# Fitting an antibody to a charged patch on LBJ_1240

The site on UPF0235 protein LBJ_1240, from Leptospira borgpetersenii serovar Hardjo-bovis, crowds lysines and arginines together with acidic residues and prolines. A binder must cover this mixed surface without burying charges that have no partner. Ours is an antibody Fv. All structures and binding effects here come from computation, not laboratory measurement.

Target: MKFTVRVKPNSKKIFFRKEEDGSVTIAVREPALEGKANEAVIETISREMKIPKRKIRIVSGEKGKKKTIEIDP

Starting design: VH: QVQLQQSGAELMKPGASVKISCKATGYTFTKYDIEWVKQRPGHGLEWIGEISPGFGITNYNEKFKGKATFTADTSSNTAYMQLSSLTSEDSAVYYCARPWDKKGALGYYWGQGTSVTVSS VL: DIKMTQSPSSMYASLGERVTITCKASQDISSYLSWFQQKPGKSPKTLIYRASNLADGVPSRFSGSGSGQDYSLTISSLEYEDMGIYYCLQGSGYPVTFGSGTKLEIK

A model of the two together, with the target as the first chain:
Amino acid sequence: MKFTVRVKPNSKKIFFRKEEDGSVTIAVREPALEGKANEAVIETISREMKIPKRKIRIVSGEKGKKKTIEIDP
Amino acid sequence: QVQLQQSGAELMKPGASVKISCKATGYTFTKYDIEWVKQRPGHGLEWIGEISPGFGITNYNEKFKGKATFTADTSSNTAYMQLSSLTSEDSAVYYCARPWDKKGALGYYWGQGTSVTVSS
Amino acid sequence: DIKMTQSPSSMYASLGERVTITCKASQDISSYLSWFQQKPGKSPKTLIYRASNLADGVPSRFSGSGSGQDYSLTISSLEYEDMGIYYCLQGSGYPVTFGSGTKLEIK
């Protein structure tokens, strides 16, 4: 399963919001530095969707705010 | 090299609490989860849950909610599991484990185990 | 919870014999299965990861196969050092669950 995530780094308010277009907006406290935001995004997806982190990959947009996420079956 | 060193064996009375430590060396402690496993003779292995030390987030097997509590001290690179209200059912060897670097691999570095014995 | 049915629970085999141990999951686990060995008084050691990949430092006589719900561990030619208890585990869904173990003894 693939979907788009839009990341808001350095956020005081942590949230997971499903958008009308099928994308997801994730706000994390972590900066967009050295992959810390990416780690927080994976942690948030795992917690919110109840999916082991080992099944969650960022397949594109690793350095940007718009990322494509793949969940292995 | 990754090493997980657990605290020593514990002999406990029913109703008490025990805290098991798992000191991590050879890697960046906040980068990887610590998972906890219970092993009883004749009952096999049970996953208790996990802690993400970098995020301070825990995830428990529902069976162990209220029994086990995970904490981590990033200044000493040590994870802890506390078991409360001990009964004979809690007598087991407890392992801490860290997943491998390779994503999706489902491999672990294992601690040496901590024996907890709850006597009457 | 995903139930892992492991068989046999124990077995005796001769040196040089081919040994096969199986795990069946209660649902499709998409090869999120590992095999590990535990010798008496020792920590577990991962042998096979993602169903079929040999872990570093594990002898090539060990192999894993399977997909979906059905998985196998094979030792192509049993050696004395292979005695111990073998477990499967699944990491496809929470909680992580284990097979009941297979005690392997040399006759």

H: and L: mark the binder's heavy and light chains, each numbered sequentially; residues without a prefix belong to the target. Each variant is compared with the working design, the best so far.

## 1. L:S92I

L:S92, in CDR-L3, hydrogen-bonds to K55 through both backbone and side chain. Does isoleucine here favour or disfavour binding?

It strongly disfavours predicted binding and is dropped. No reliable pose emerges; the branched side chain may be too bulky beside K55.

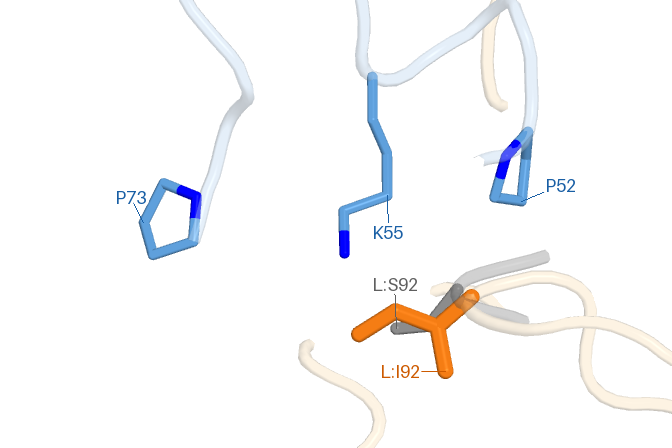
L:S92I near P52, K55 and P73, with the old side chain gray, the new one orange and target residues blue. Dashes in these pictures mark polar contacts in a single prediction; a bond that most other predictions lack is treated as absent in the text.

## 2. L:Y94R

L:Y94, also in CDR-L3, rests against the loop formed by K50, I51 and P52. Is arginine here deleterious?

Yes, severely so in the prediction, and the pose becomes uncertain. Arginine probably replaces the flat ring poorly and brings positive charge to an already basic stretch.

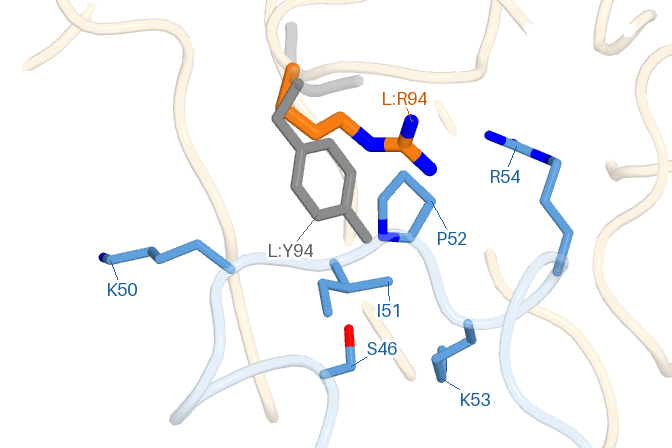
L:Y94R overlaid on the earlier pose, near S46 and K50 through R54.

## 3. L:Y94T

Threonine now replaces the same tyrosine on K50, I51 and P52. True or false: this favours binding?

False; predicted binding falls sharply, with no dependable pose. Threonine is uncharged, so added charge cannot be the whole problem at this position. The ring's broad surface likely matters.

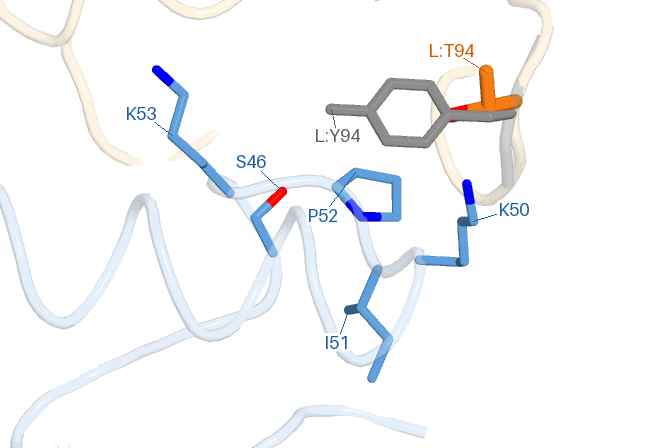
L:Y94T overlaid on the earlier pose, near S46 and K50 through K53.

## 4. H:S52G, H:G104N and L:Y94R

H:S52 in CDR-H2 hydrogen-bonds to E43 and K53, H:G104 in CDR-H3 grazes R54, and L:Y94 covers K50 through P52. Does changing all three improve binding?

No, it is predicted to decline steeply, and the complex cannot be placed reliably. L:Y94R does comparable harm alone, so we learn little about the other two.

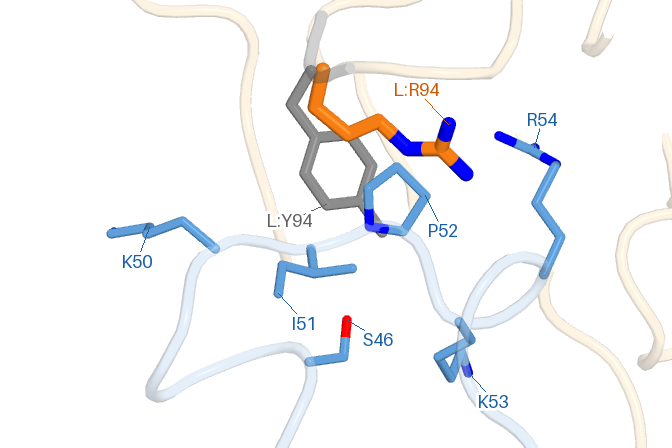
L:Y94R overlaid on the earlier pose, beside S46 and K50 through R54.

## 5. H:L106F

H:L106, in CDR-H3, lies against R54 on a short target helix. Is phenylalanine here enhancing, neutral or detrimental?

Enhancing, by prediction, and this becomes the working design. H:F106 still contacts R54, plausibly adding a cation–π attraction between ring and guanidinium. The gain comes although H:Y108 loses its hydrogen bond to R54 and L:Y32 stops packing against D72.

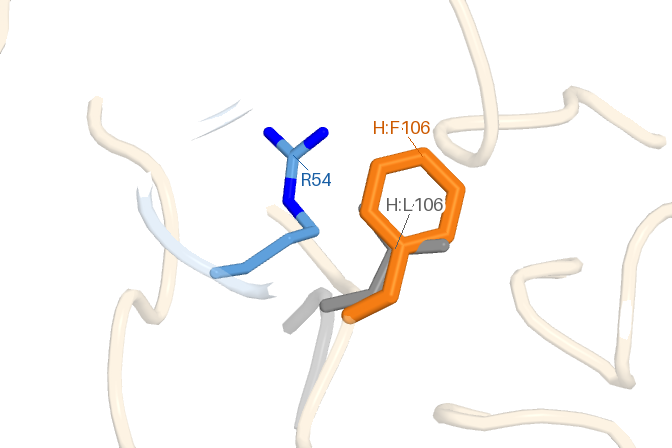
H:L106F beside R54.

## 6. H:S52H

In the working design, H:S52 hydrogen-bonds to E43 on the longer target helix. Does histidine favour or disfavour binding?

Predicted binding suffers greatly, and no clear pose forms. Histidine can hydrogen-bond too, but its ring probably cannot fit where the small hydroxyl sits.

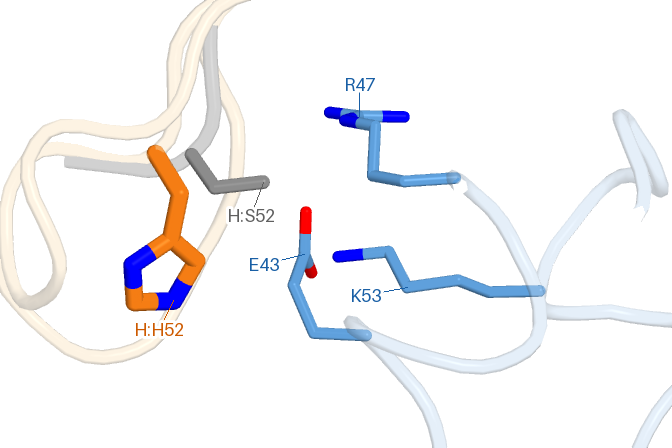
H:S52H overlaid on the earlier pose, near E43, R47 and K53.

## 7. L:S30Y

L:S30, in CDR-L1, now only brushes P73, the target's last residue. Is tyrosine here deleterious?

No, it is predicted to be advantageous and joins the working design. L:Y30 packs against P73. Aromatic faces pair well with proline rings, which likely turns a marginal contact into a useful one.

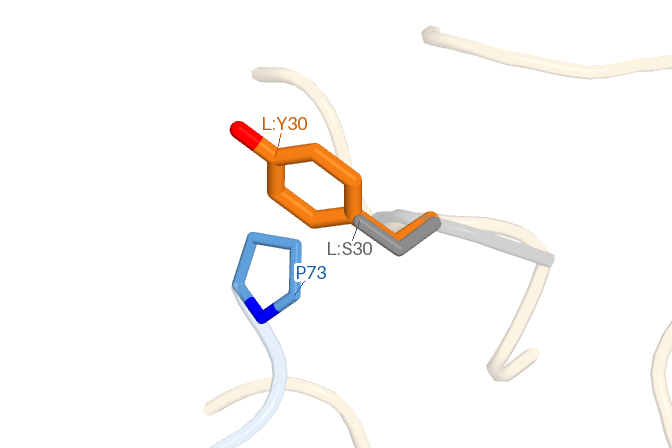
L:S30Y beside P73.

## 8. L:S92I

L:S92 still makes both hydrogen bonds to K55. True or false: with H:F106 and L:Y30 present, isoleucine favours binding?

False; the computed loss is again large. L:I92 keeps the backbone bond and packs against K55, but the side-chain bond disappears, the pose shifts, and H:F55 loses contact with E30. The extra bulk seems to disturb the fit well beyond its own position.

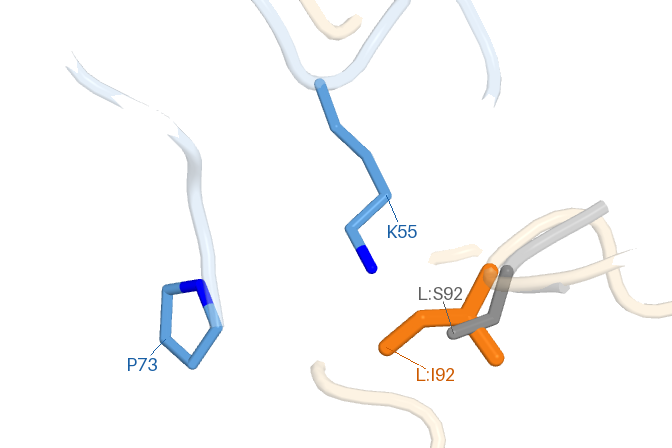
L:S92I near K55 and P73.

## 9. H:E50T, H:F55Y and L:Y30L

In CDR-H2, H:E50 has no consistent target partner, while H:F55 lies across E30, E39, A40 and E43. L:Y30 covers P73. Does this variant improve binding?

No, predicted binding declines greatly. H:T50 remains unpartnered, H:Y55 keeps the packing and adds a hydrogen bond to E39, and L:L30 touches D72 and P73. Elsewhere, H:K65 comes close to the like-charged K50. That repulsion may contribute, but the contacts do not readily explain so large a loss.

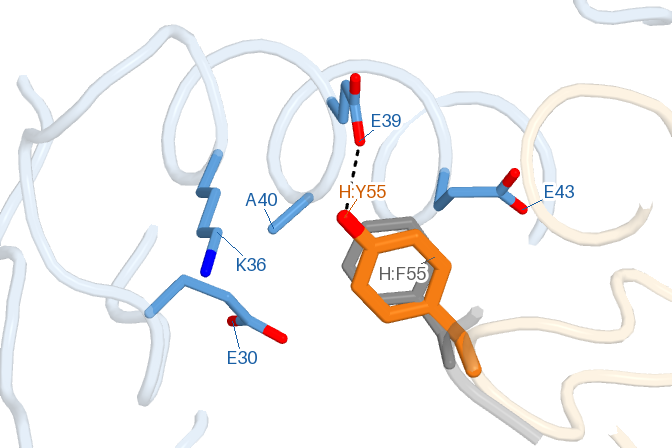
H:F55Y among E30, K36, E39, A40 and E43.

## 10. H:E35R, H:F106H and L:G93S

H:E35 in CDR-H1 forms a salt bridge with R54 in the starting design, H:F106 packs against that arginine, and L:G93 in CDR-L3 grazes P52. Are these substitutions enhancing, neutral or detrimental?

They are predicted to be highly detrimental, leaving no trustworthy pose. Pointing an arginine at R54 is a plausible cause, though no substitution is isolated.

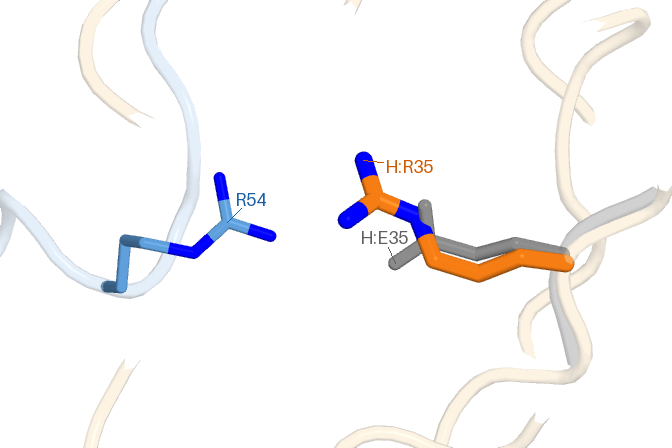
H:E35R overlaid on the earlier pose, beside R54.

## 11. H:D33T, H:S52G and L:S92T

H:D33 in CDR-H1 forms a salt bridge with K53 while sitting near the like-charged E43. H:S52 hydrogen-bonds to E43, and L:S92 to K55. Does the trio favour or disfavour binding?

It heavily disfavours modelled binding, and the pose is unresolved. Losing a charge, losing a hydroxyl and adding a branch beside K55 could each contribute.

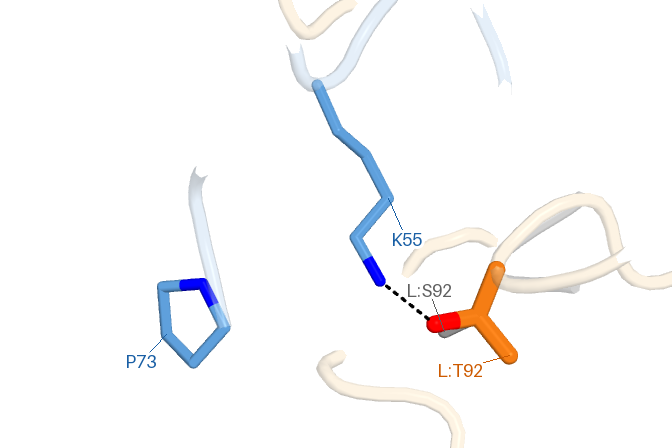
L:S92T near K55 and P73.

## 12. H:F55L, H:F106Q and L:S92D

H:F55 covers E30, E39, A40 and E43, H:F106 covers R54, and L:S92 bonds to K55. Is replacing them deleterious?

Yes, the predicted damage is large, with no convincing pose. Two aromatic faces vanish together, and any attraction between the new aspartate and K55 apparently cannot compensate. Individual effects remain unknown.

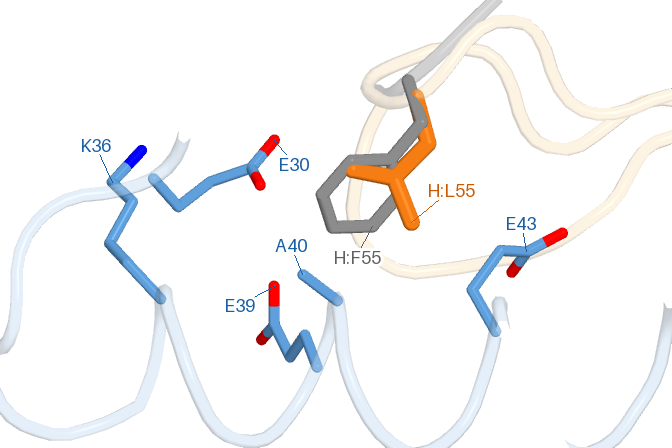
H:F55L overlaid on the earlier pose, among E30, K36, E39, A40 and E43.

## 13. H:D33R

H:D33 sits between an attractive K53 and a repulsive E43. True or false: reversing its charge favours binding?

False; expected binding is far weaker, and no reliable pose remains. Arginine could in principle pair with E43, but the salt bridge to K53 seems to matter more, and the longer side chain may also crowd the site.

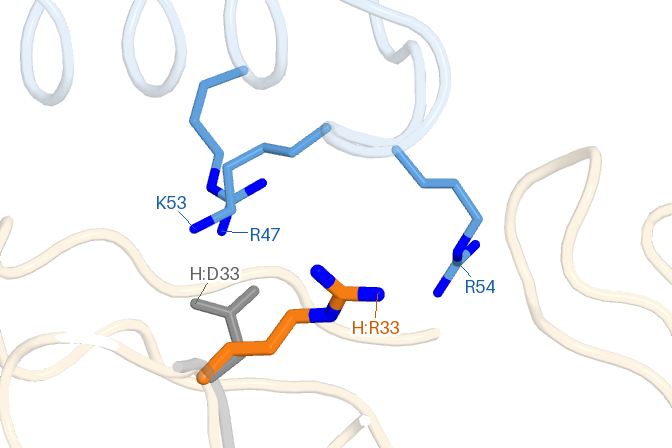
H:D33R overlaid on the earlier pose, near R47, K53 and R54.

## 14. H:F55N

H:F55 spans E30 and the helix residues E39, A40 and E43. Does a small, polar asparagine improve binding?

No, predicted binding declines. H:N55 makes no lasting target contact, and the design loses ground even though H:S52 regains its bond to K53 and H:D33 moves clear of E43. The ring's coverage of A40 and the glutamates' carbon chains appears more valuable.

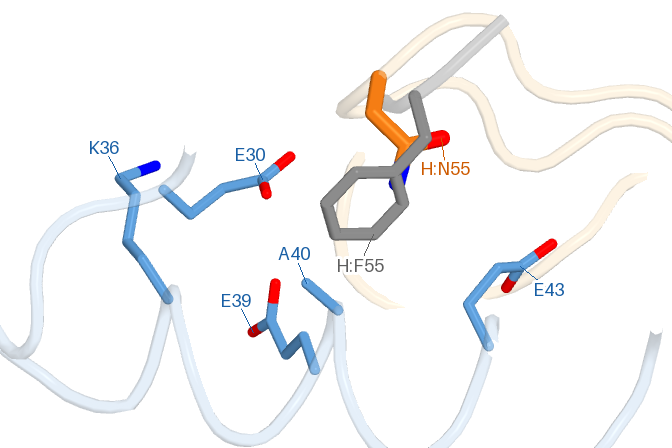
H:F55N among E30, K36, E39, A40 and E43.

## 15. L:Y94K

L:Y94 still lies on K50, I51 and P52. Is lysine here enhancing, neutral or detrimental?

Very detrimental in the prediction, with no well-defined pose. Like arginine and threonine, lysine lacks the aromatic face that this loop seems to need.

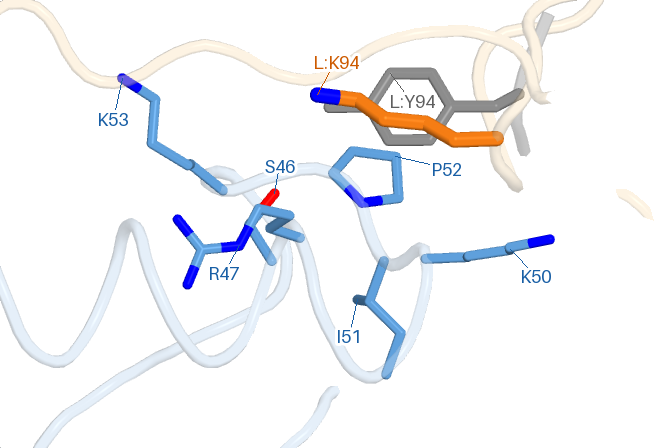
L:Y94K overlaid on the earlier pose, near S46, R47 and K50 through K53.

## 16. H:I57T, H:K103S and L:Y32W

H:I57 in CDR-H2 packs against E43 and R47, and H:K103 in CDR-H3 has no regular partner. L:Y32 in CDR-L1 lies on R54 and K55 and hydrogen-bonds to D72. Does this combination favour or disfavour binding?

It favours predicted binding, and all three enter the working design. H:T57 hydrogen-bonds to E43, H:S103 grazes R57, and L:W32 covers R54 and K55 while bonding to the P73 backbone. A polar partner for E43, less positive charge and a broader ring could all help, but none is tested alone.

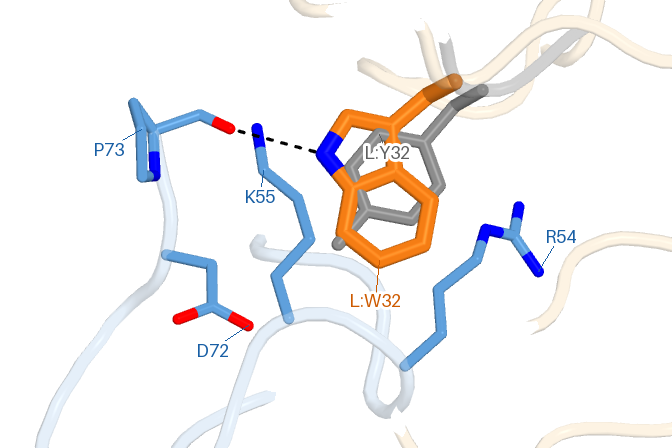
L:Y32W near R54, K55, D72 and P73.

## 17. H:T57I, L:Y30S and L:W32Y

H:T57 bonds to E43, L:Y30 covers P73, and L:W32 contacts R54, K55 and P73. Is restoring their starting residues deleterious?

Yes, predicted binding weakens, so the working design stands. H:I57 packs against E43 and R47 again, and L:S30 bonds to the P73 backbone. L:Y32 covers R54 and K55, bonding to D72 and the R54 backbone. However, H:E50 loses a salt bridge it now makes with R47 in the working design. Since H:S103 remains, it seems insufficient alone to explain the earlier gain.

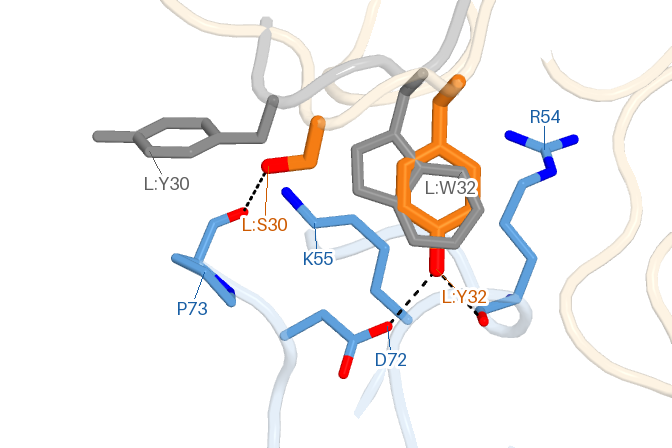
L:W32Y and L:Y30S near R54, K55, D72 and P73.

## 18. H:E50M, H:T57G and L:Y30D

H:E50 pairs with R47, H:T57 bonds to E43, and L:Y30 rests on P73. True or false: these substitutions favour binding?

False; the computed decline is large. H:M50 finds no stable partner, H:G57 only skims E43 and R47, and L:D30 still touches P73 but without a ring. Losing both polar links to the helix is a likely contributor, though the effects cannot be separated.

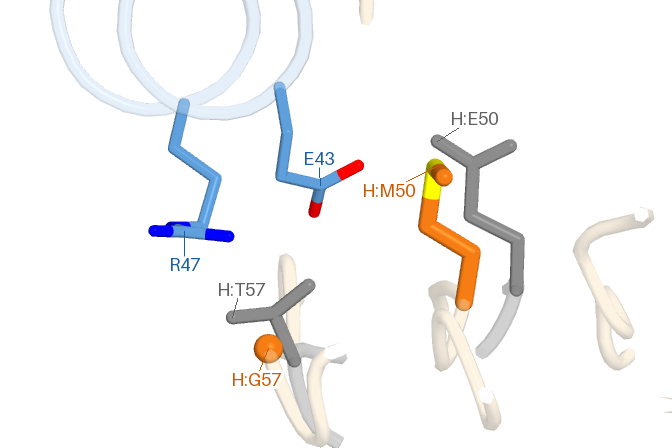
H:T57G and H:E50M near E43 and R47.

## What this target wants

The best design is variant 16, carrying H:I57T, H:K103S, H:L106F, L:S30Y and L:Y32W. Its predicted binding is far better than the start's, with moderate confidence in the interface.

Final design: VH: QVQLQQSGAELMKPGASVKISCKATGYTFTKYDIEWVKQRPGHGLEWIGEISPGFGTTNYNEKFKGKATFTADTSSNTAYMQLSSLTSEDSAVYYCARPWDKSGAFGYYWGQGTSVTVSS VL: DIKMTQSPSSMYASLGERVTITCKASQDIYSWLSWFQQKPGKSPKTLIYRASNLADGVPSRFSGSGSGQDYSLTISSLEYEDMGIYYCLQGSGYPVTFGSGTKLEIK

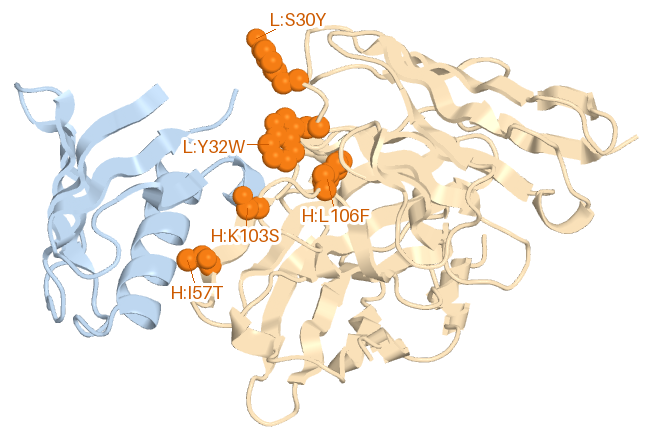
The final complex, with the target pale blue, the binder pale orange and side chains that differ from the start as orange spheres.

The predictions favour aromatic faces across the site: L:Y94 on K50 through P52, H:F106 on R54, L:Y30 on P73, and H:F55 on E30, E39, A40 and E43. L:W32 covers R54 and K55, though its advantage over tyrosine is not isolated.

Between the rings, they favour matched charges and small hydroxyl side chains. In the final model, H:D33 pairs with R47 and K53, H:E50 with R47, and H:K31 with E39, while H:S52 and H:T57 hydrogen-bond to E43. The backbones of L:G91 and L:S92 hold R54 and K55.

They argue against adding bulk at H:S52 or L:S92, removing the ring at H:F55 or L:Y94, and placing positive side chains against the basic stretch from K50 to K55.